Scientist: The target is a LytR/AlgR family response regulator transcription factor from Alteromonadales.

Target sequence: MREVELKTITLKGDNKNDEINAAPHHILFIKSSDNYCEITIQEGASTSRKLLRVSLSGLLKQLPEKTIILRCHRSYAVNLQNIQHYSGNAGGLQLSLHTIDIKIPVSRSYVKVIKDALSLIPKSC

Starting nanobody sequence: QVQLVESGGGLVQAGGSLRLSCAASGFIDDAYYLWWYRQAPGKEREWVAAIDLILGRTWYADSVKGRFTISRDNAKNTVYLQMNSLKPEDTAVYYCNVFEFTRSLKIEQYWGQGTQVTVSA

Modelled complex:
Amino acid sequence: MREVELKTITLKGDNKNDEINAAPHHILFIKSSDNYCEITIQEGASTSRKLLRVSLSGLLKQLPEKTIILRCHRSYAVNLQNIQHYSGNAGGLQLSLHTIDIKIPVSRSYVKVIKDALSLIPKSC
Amino acid sequence: QVQLVESGGGLVQAGGSLRLSCAASGFIDDAYYLWWYRQAPGKEREWVAAIDLILGRTWYADSVKGRFTISRDNAKNTVYLQMNSLKPEDTAVYYCNVFEFTRSLKIEQYWGQGTQVTVSA
């Protein structure tokens, strides 16, 4: 399969020069803490973590309206294509990622929409 | 709004080939996946093939692997399903479906009206 050239977007923090550029498909997940979002990005064989001073809601509004990066917790958003499998129940899930050994929580109010979305992602075997 | 129209169905003898088209009106470059489904009379709709519209990766149901190929012509906003070595059990109405995820946590789906494929013994 030929590699597709991916479109990048600019994500901005609250300060004038606080910005990063990334292709949305390379964003693995976003974690918010206090006044910052930590954006974990796939860069070839490795990952990087970028910080922006912005709320999770404020950051997500900068994504295209149509996106595979969905909020799954008050403090997390996840790239649906990066999810390997999940465990849990209607009260909450833990998501496992393909490329990094970390668990992403899905809080109760997001369980249905995340499970519905994952059912529409084609399986990798 | 995206509208999808399937075409290319018809009557073919077993062992023959058909190429289905799913033509999209409107903007689908931001859609993430296009699926081909089929539904035979008296059966549940089943998944056949899928393509990632951004990354280009493809998937196939076991029943069609090696016989069907999904592809996209970006210039024509059209996705194809090449169906080779057709069998009577491939007889069905074939549908294309596009879905999008939104940052407001909604899943939007668009379906075509379907195209009939009939494979005679």
């Amino acid at each position: 399969m030929r590699e597709v050239e991916l479109k990048t977007i600019t994500l901005k923090g609250d300060n004038k020069n606080d910005e990063i550029n990334a292709a949305p498909h390379h964003i693995l997940f976003i974690k918010s803490s206090d006044n910052y979002c930590e954006i974990t990005i796939q860069e070839g064989a490795s990952t990087s973590r970028k910080l922006l001073r912005v709320s999770l809601s404020g950051l997500l509004k900068q994504l295209p309206e149509k996106t595979i990066i969905l909020r799954c917790h008050r403090s997390y958003a996840v790239n649906l294509q990066n999810i390997q499998h999940y465990s849990g129940n209607a009260g909450g899930l833990q998501l496992s990622l393909h490329t990094i050994d970390i668990k992403i929580p899905v809080s109760r109010s997001y369980v249905k929409v995340i499970k519905d979305a994952l059912s529409l992602i084609p399986k990798s075997c | 709004q995206v509208q999808l129209v399937e075409s290319g169905g018809g009557l073919v003898q077993a062992g023959g080939s058909l190429r289905l088209s799913c033509a999209a009106s409107g903007f689908i470059d931001d859609a993430y996946y296009l699926w081909w489904y089929r539904q035979a009379p008296g059966k549940e709709r089943e998944w056949v093939a899928a393509i990632d519209l951004i990354l280009g990766r493809t998937w196939y149901a076991d029943s069609v692997k090696g016989r069907f190929t999904i592809s996209r012509d970006n210039a024509k906003n059209t996705v194809y399903l090449q169906m080779n070595s057709l069998k009577p059990e491939d007889t069905a109405v074939y549908y294309c479906n596009v879905f999008e995820f939104t940052r407001s946590l909604k899943i939007e789906q668009y379906w075509g009206q379907g195209t009939q494929v009939t494979v005679s013994a």

Every structure and binding outcome here is computed, not measured.

The first round changes binder Tyr33 to Phe in CDR1 and Glu100 to Trp in CDR3, numbering sequentially along each chain. Tyr33 hydrogen-bonds to target Gln81 and rests against Ile121 and Pro122, while Glu100 forms a salt bridge with target Lys66. True or false: the variant is predicted to bind less well than the starting design.

Colleague: False; it is predicted to bind about as well, so the starting design remains the current lead. Phe33 keeps the packing and Trp100 lies against Lys66. The hydrogen bond and salt bridge are gone, which suggests neither is essential here.

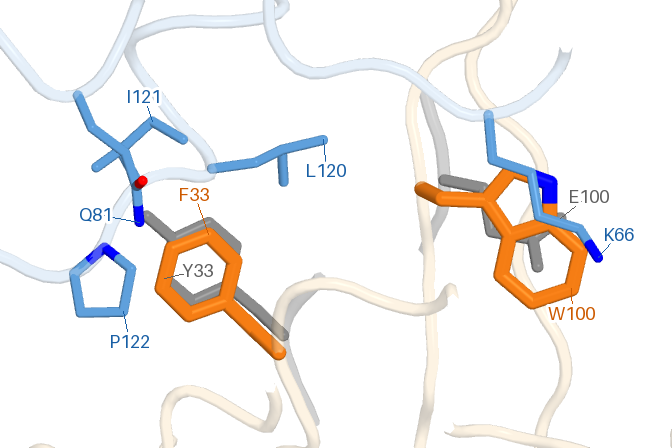
Tyr33 to Phe and Glu100 to Trp, with old side chains gray, new ones orange, and target residues including Lys66, Gln81 and Pro122 blue. In every panel, a dashed line is a polar contact in that particular model; some don't hold up in repeat predictions, and the text doesn't count them.

Scientist: Next come Leu55 to Arg in CDR2 and Phe101 to Tyr in CDR3. Leu55 touches target Leu6. Phe101 makes a backbone hydrogen bond with target Thr67 and sits among Ile68, Leu70, Leu80, Ala117, Leu120 and Ile121. Any predicted binding penalty?

Colleague: None; it's a predicted bonus, and both edits enter the current lead. Arg55 hydrogen-bonds to target Gln81. Tyr101 loses Leu120 and Ile121 but adds a hydrogen bond to the Ala117 backbone. Either new bond could help, though the paired edits can't be credited separately.

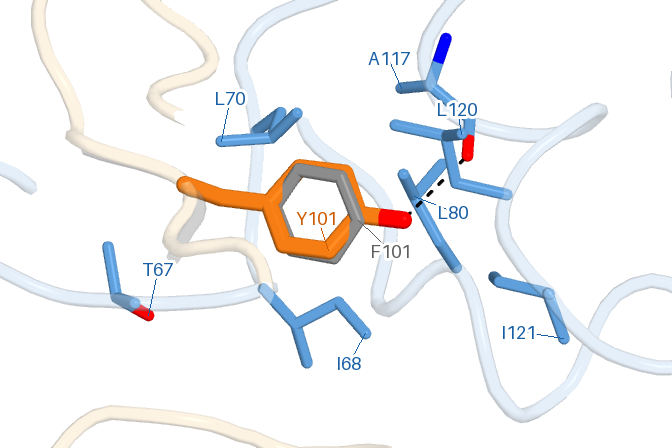
Phe101 to Tyr among target Ile68, Leu70, Leu80 and Ala117.

Scientist: Now Tyr32 to Phe in CDR1 and Arg57 to Tyr in CDR2. Tyr32 touches target Thr67 and Ile68, hydrogen-bonding to the latter's backbone, and Arg57 hydrogen-bonds to target Ser124. Does this weaken or strengthen the modelled association?

Colleague: It weakens it greatly, leaving no reliable predicted pose. Losing the Tyr32 hydroxyl, the Arg57 bond or both could be responsible.

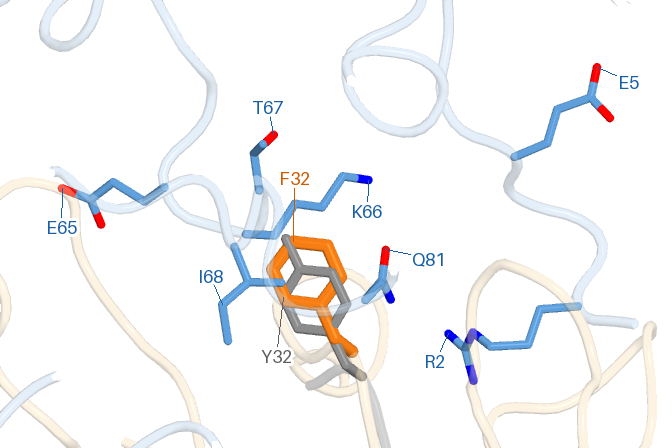
Tyr32 to Phe beside target Lys66, Thr67 and Ile68.

Scientist: Asp30 in CDR1 touches target Lys66. If we change Asp30 to Asn, is the binder expected to hold on any differently?

Colleague: Not really, so the edit isn't kept. Asn30 still touches Lys66, suggesting the negative charge is dispensable. Elsewhere, binder Tyr32 trades target Thr67 for Gln81, binder Ile54 gains a backbone hydrogen bond with target Val4, and binder Glu108 forms a salt bridge with Lys66, all without a clear net benefit.

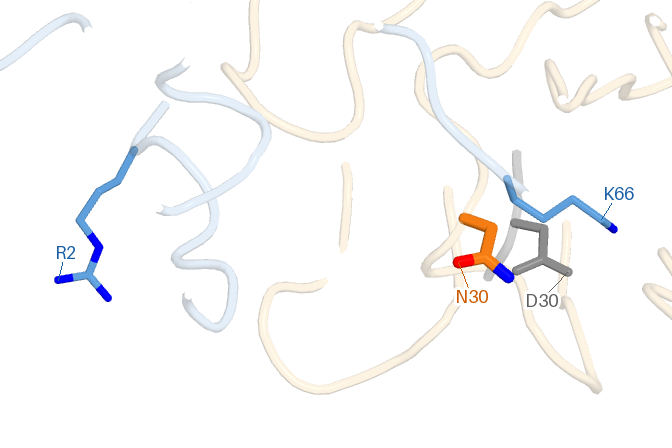
Asp30 to Asn near target Arg2 and Lys66.

Scientist: Binder Tyr101 sits among target Ile68, Leu70, Leu80 and Ala117. Is the predicted interaction likely to be reinforced by Tyr101 to Arg?

Colleague: No, it is likely undermined severely, and no convincing complex emerges. That patch is hydrophobic, so burying a charge there probably costs hydration with little in return.

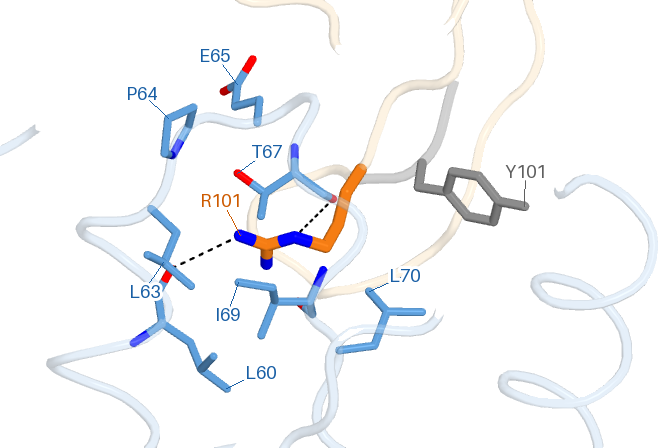
Tyr101 to Arg with target Leu63, Thr67 and Leu70.

Scientist: Take Tyr32 to Asp with Ile54 to Val. Tyr32 lies against target Thr67 and Ile68, while Ile54, in CDR2, only grazes target Leu6. Does this variant outperform the current lead in predicted binding?

Colleague: No, it underperforms by far, and its placement is uncertain. Replacing a broad ring with a short, charged side chain seems the harsher change, but the valine can't be ruled out.

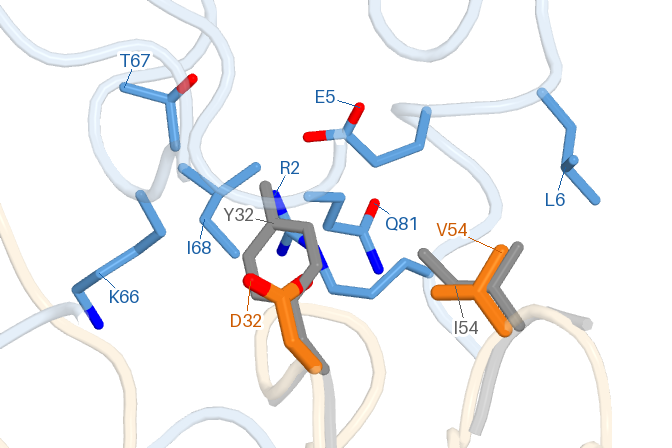
Tyr32 to Asp and Ile54 to Val, overlaid on the earlier pose near target Leu6, Thr67 and Ile68.

Scientist: Phe99 in CDR3 rests against target Leu120. True or false: with Phe99 to Met, predicted binding falls below that of the current lead.

Colleague: True, far below, with no dependable pose. Methionine is hydrophobic too, so the ring's flat, rigid shape may be what matters, either against Leu120 or in supporting the binder's loop.

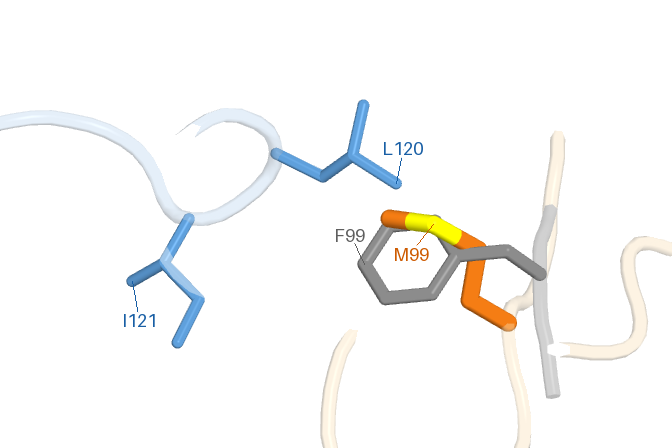
Phe99 to Met beside target Leu120 and Ile121.

Scientist: Binder Tyr33 hydrogen-bonds to target Gln81 and covers Ile121 and Pro122. Any computed binding penalty from Tyr33 to Ile?

Colleague: Yes, a large one, and the binder can't be placed with confidence. Phenylalanine is tolerated in the first round's pair, so the likely problem is that a branched side chain can't replace the ring's broad face.

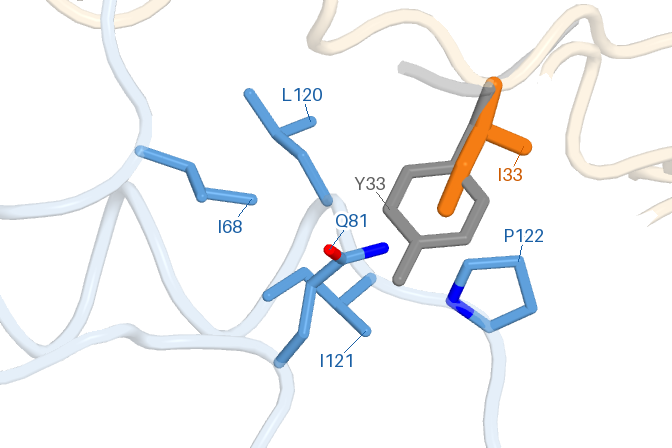
Tyr33 to Ile, overlaid on the earlier pose beside target Gln81, Ile121 and Pro122.

Scientist: Consider Tyr32 to Leu with Arg57 to Met. The old residues hydrogen-bond to the target's Ile68 backbone and Ser124, respectively. Is the association predicted to weaken or strengthen?

Colleague: To weaken. Leu32 touches target Ile68 and Gln81 without a hydrogen bond, Met57 finds no lasting partner, and binder Tyr101 loses contact with Ile68. Neither new side chain can reproduce the old hydrogen bonds, which may explain the decline.

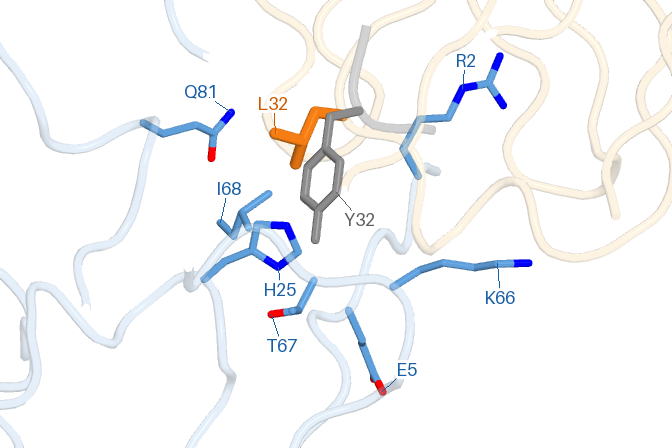
Tyr32 to Leu near target Thr67, Ile68 and Gln81.

Scientist: Binder Arg55 bonds to target Gln81, and Leu105 in CDR3 nestles against target Leu70, Tyr110 and Val113. With Arg55 to Ile and Leu105 to Phe, does the modelled binder hold on differently?

Colleague: Yes, it is predicted to lose much of its hold, with no settled pose. Phenylalanine may crowd a site that fits leucine, or isoleucine may suit position 55 poorly; this pair doesn't separate the two.

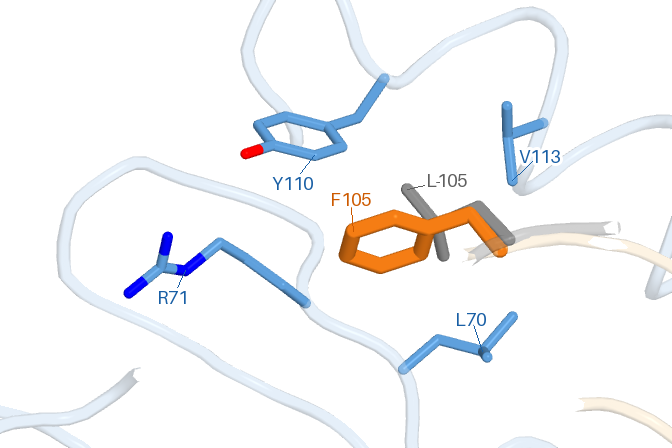
Leu105 to Phe among target Leu70, Tyr110 and Val113.

Scientist: Back to binder Tyr33, against target Gln81, Ile121 and Pro122. Is Tyr33 to Asn expected to reinforce the interaction?

Colleague: No, it is expected to undermine it badly, and no trustworthy arrangement appears. Asparagine can form hydrogen bonds, but it probably lacks the reach and surface to cover those residues.

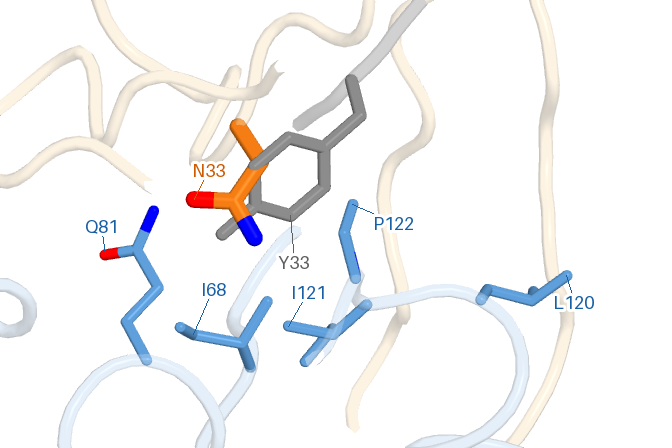
Tyr33 to Asn facing target Gln81, Ile121 and Pro122.

Scientist: Asp30 to Tyr puts a ring where the binder's aspartate touches target Lys66. Is it predicted to outperform the current lead at binding?

Colleague: No, they perform alike in the predictions, and Asp30 stays. Tyr30 touches target Pro64 as well as Lys66. Binder Ile54, Arg55 and Glu108 gain contacts with target Val4, Glu3 and Lys66, respectively, while binder Tyr32 loses target Thr67 and its hydrogen bond to Ile68. The gains and losses may cancel.

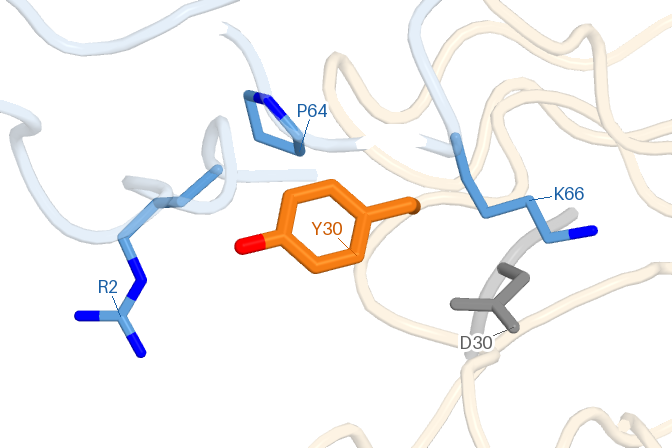
Asp30 to Tyr near target Arg2, Pro64 and Lys66.

Scientist: Now Asp29 to Trp with Phe99 to Met. Asp29, in CDR1, has no consistent target partner, and Phe99 meets target Leu120. True or false: this variant is predicted to bind less well.

Colleague: True, much less well, with no clear docking position. Phe99 to Met does that alone, so it could account for the result. The tryptophan offers no evident rescue.

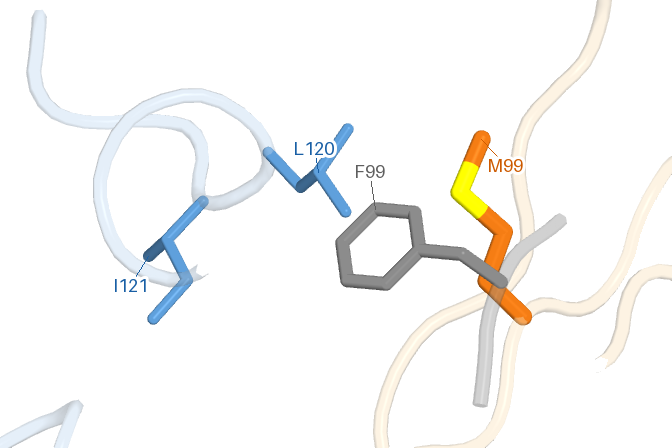
Phe99 to Met next to target Leu120 and Ile121.

Scientist: Tyr33 to Thr shrinks the binder side chain that meets target Gln81, Ile121 and Pro122. Any predicted binding penalty?

Colleague: Yes, a heavy one, and the pose is unresolved. Threonine has a hydroxyl, but much closer to the backbone. Together with isoleucine and asparagine, it points to the aromatic ring as the important feature.

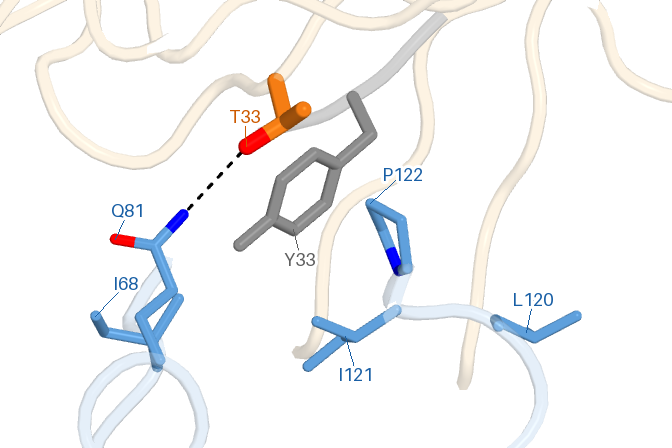
Tyr33 to Thr beside target Gln81, Ile121 and Pro122.

Scientist: Binder Arg55 hydrogen-bonds to target Gln81. Does Arg55 to Gly weaken or strengthen the computed association?

Colleague: It weakens it sharply, leaving no credible pose. The lost bond seems an incomplete explanation, because the starting design docks with leucine there. Glycine may make CDR2 too flexible.

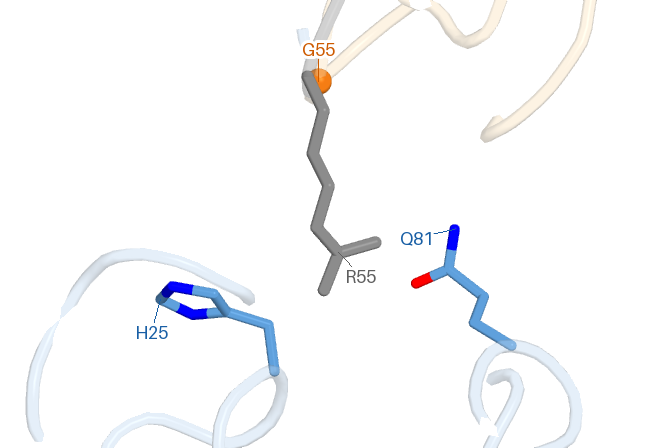
Arg55 to Gly, overlaid on the earlier pose near target His25 and Gln81.

Scientist: Binder Tyr101 touches target Ile68, Leu70, Leu80 and Ala117, and hydrogen-bonds to the Thr67 and Ala117 backbones. If we change Tyr101 to Ile, does the predicted hold differ?

Colleague: Yes, the binder is predicted to hold on far better, and this becomes the current lead. Ile101 keeps the Thr67 backbone bond and touches Leu70 and Ala117. It gives up Ile68, Leu80 and the Ala117 hydrogen bond, and binder Ile107 loses target Leu120. Those changes don't explain the gain. Perhaps a compact hydrophobic side chain lets the surrounding loops seat better than either ring does.

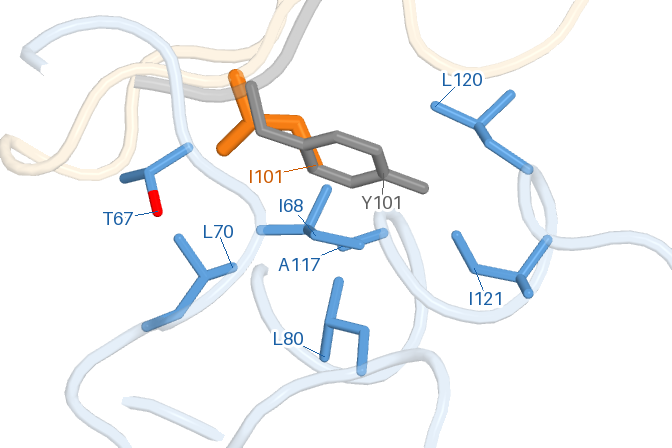
Tyr101 to Ile among target Thr67, Leu70 and Ala117.

Scientist: Next are Tyr32 to Ile and Ile107 to Leu. Tyr32 now touches target Arg2, Glu5, Thr67 and Ile68, hydrogen-bonding to Glu5 and the Lys66 backbone. Ile107, in CDR3, lies against Val113, Asp116 and Ala117 on a target helix. Is the modelled interaction likely to be reinforced?

Colleague: No, likely undermined. Ile32 retains only Ile68, while Leu107 keeps Asp116 and trades Val113 and Ala117 for Leu120. Losing the tyrosine's network is a plausible cause, though the altered helix packing may contribute.

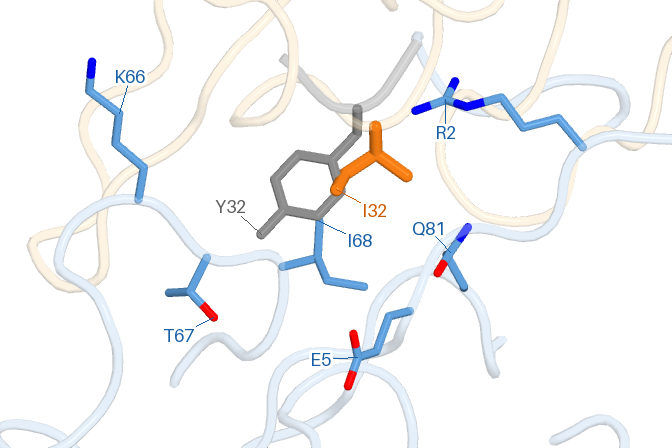
Tyr32 to Ile near target Arg2, Glu5, Lys66 and Ile68.

Scientist: What about Ile107 to Ser with Gln109 to Gly, both in CDR3? Ile107 meets target Val113, Asp116 and Ala117, and Gln109 touches target Leu120. Does the variant outperform the current lead in predicted binding?

Colleague: No, it falls far short and can't be reliably positioned. Serine offers less hydrophobic surface, and glycine removes a side chain while adding flexibility. Either could loosen CDR3 from the target.

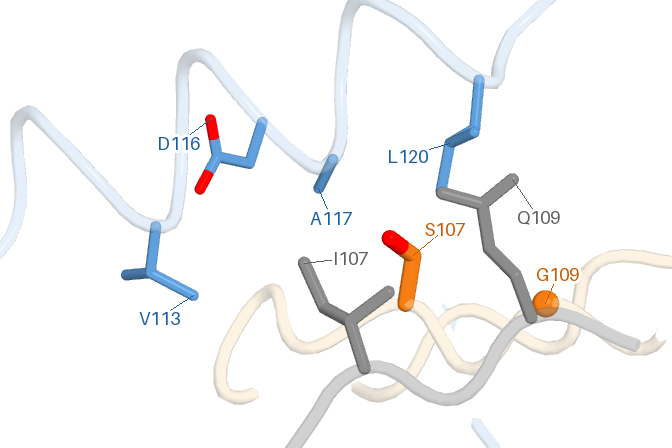
Ile107 to Ser and Gln109 to Gly, overlaid on the earlier pose beside target Val113, Asp116, Ala117 and Leu120.

Scientist: Which design comes out best overall?

Colleague: The one carrying Leu55 to Arg and Phe101 to Ile, the latter reached by way of tyrosine. It is predicted to bind far better than the start, with a confidently modelled interface.

Final sequence: QVQLVESGGGLVQAGGSLRLSCAASGFIDDAYYLWWYRQAPGKEREWVAAIDLIRGRTWYADSVKGRFTISRDNAKNTVYLQMNSLKPEDTAVYYCNVFEITRSLKIEQYWGQGTQVTVSA

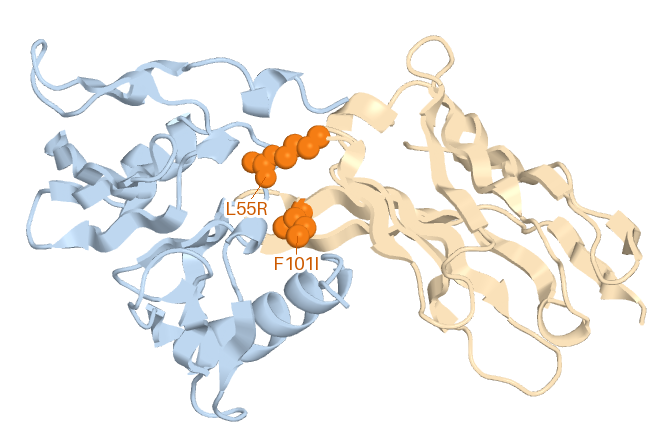
The final complex, with the target pale blue, the binder pale orange, and the side chains of binder Arg55 and Ile101 as orange spheres.

Scientist: So what does this target want from a binder?

Colleague: The predictions favor hydrophobic CDR3 side chains against target Leu70 and the helical surface from Tyr110 to Leu120. At binder position 101, isoleucine does best, rings are accommodated and arginine is strongly disfavored. Position 99 prefers phenylalanine to methionine. Binder Leu105, Ile107 and Gln109 look worth keeping, although they are only changed in pairs.

In CDR1, the predictions favor an aromatic ring at 33 against target Gln81, Ile121 and Pro122. Tyrosine, offering both packing and hydrogen bonds, is the safest choice at 32, as is arginine at 57 in CDR2 for target Ser124, though both conclusions rest on paired edits. Arginine at 55 is favored over glycine, even though it has no steady target contact in the final complex.

Binder Trp35 and Trp59 cover target Pro122, and binder Arg103 hydrogen-bonds to the target backbone at Leu63 and Glu65, but no round tests them. Binder position 30 appears tolerant, and 100 may be too. Above all, the predictions argue against removing the rings at 33 and 99, putting a charge into the hydrophobic patch, or assuming that extra contacts mean tighter binding.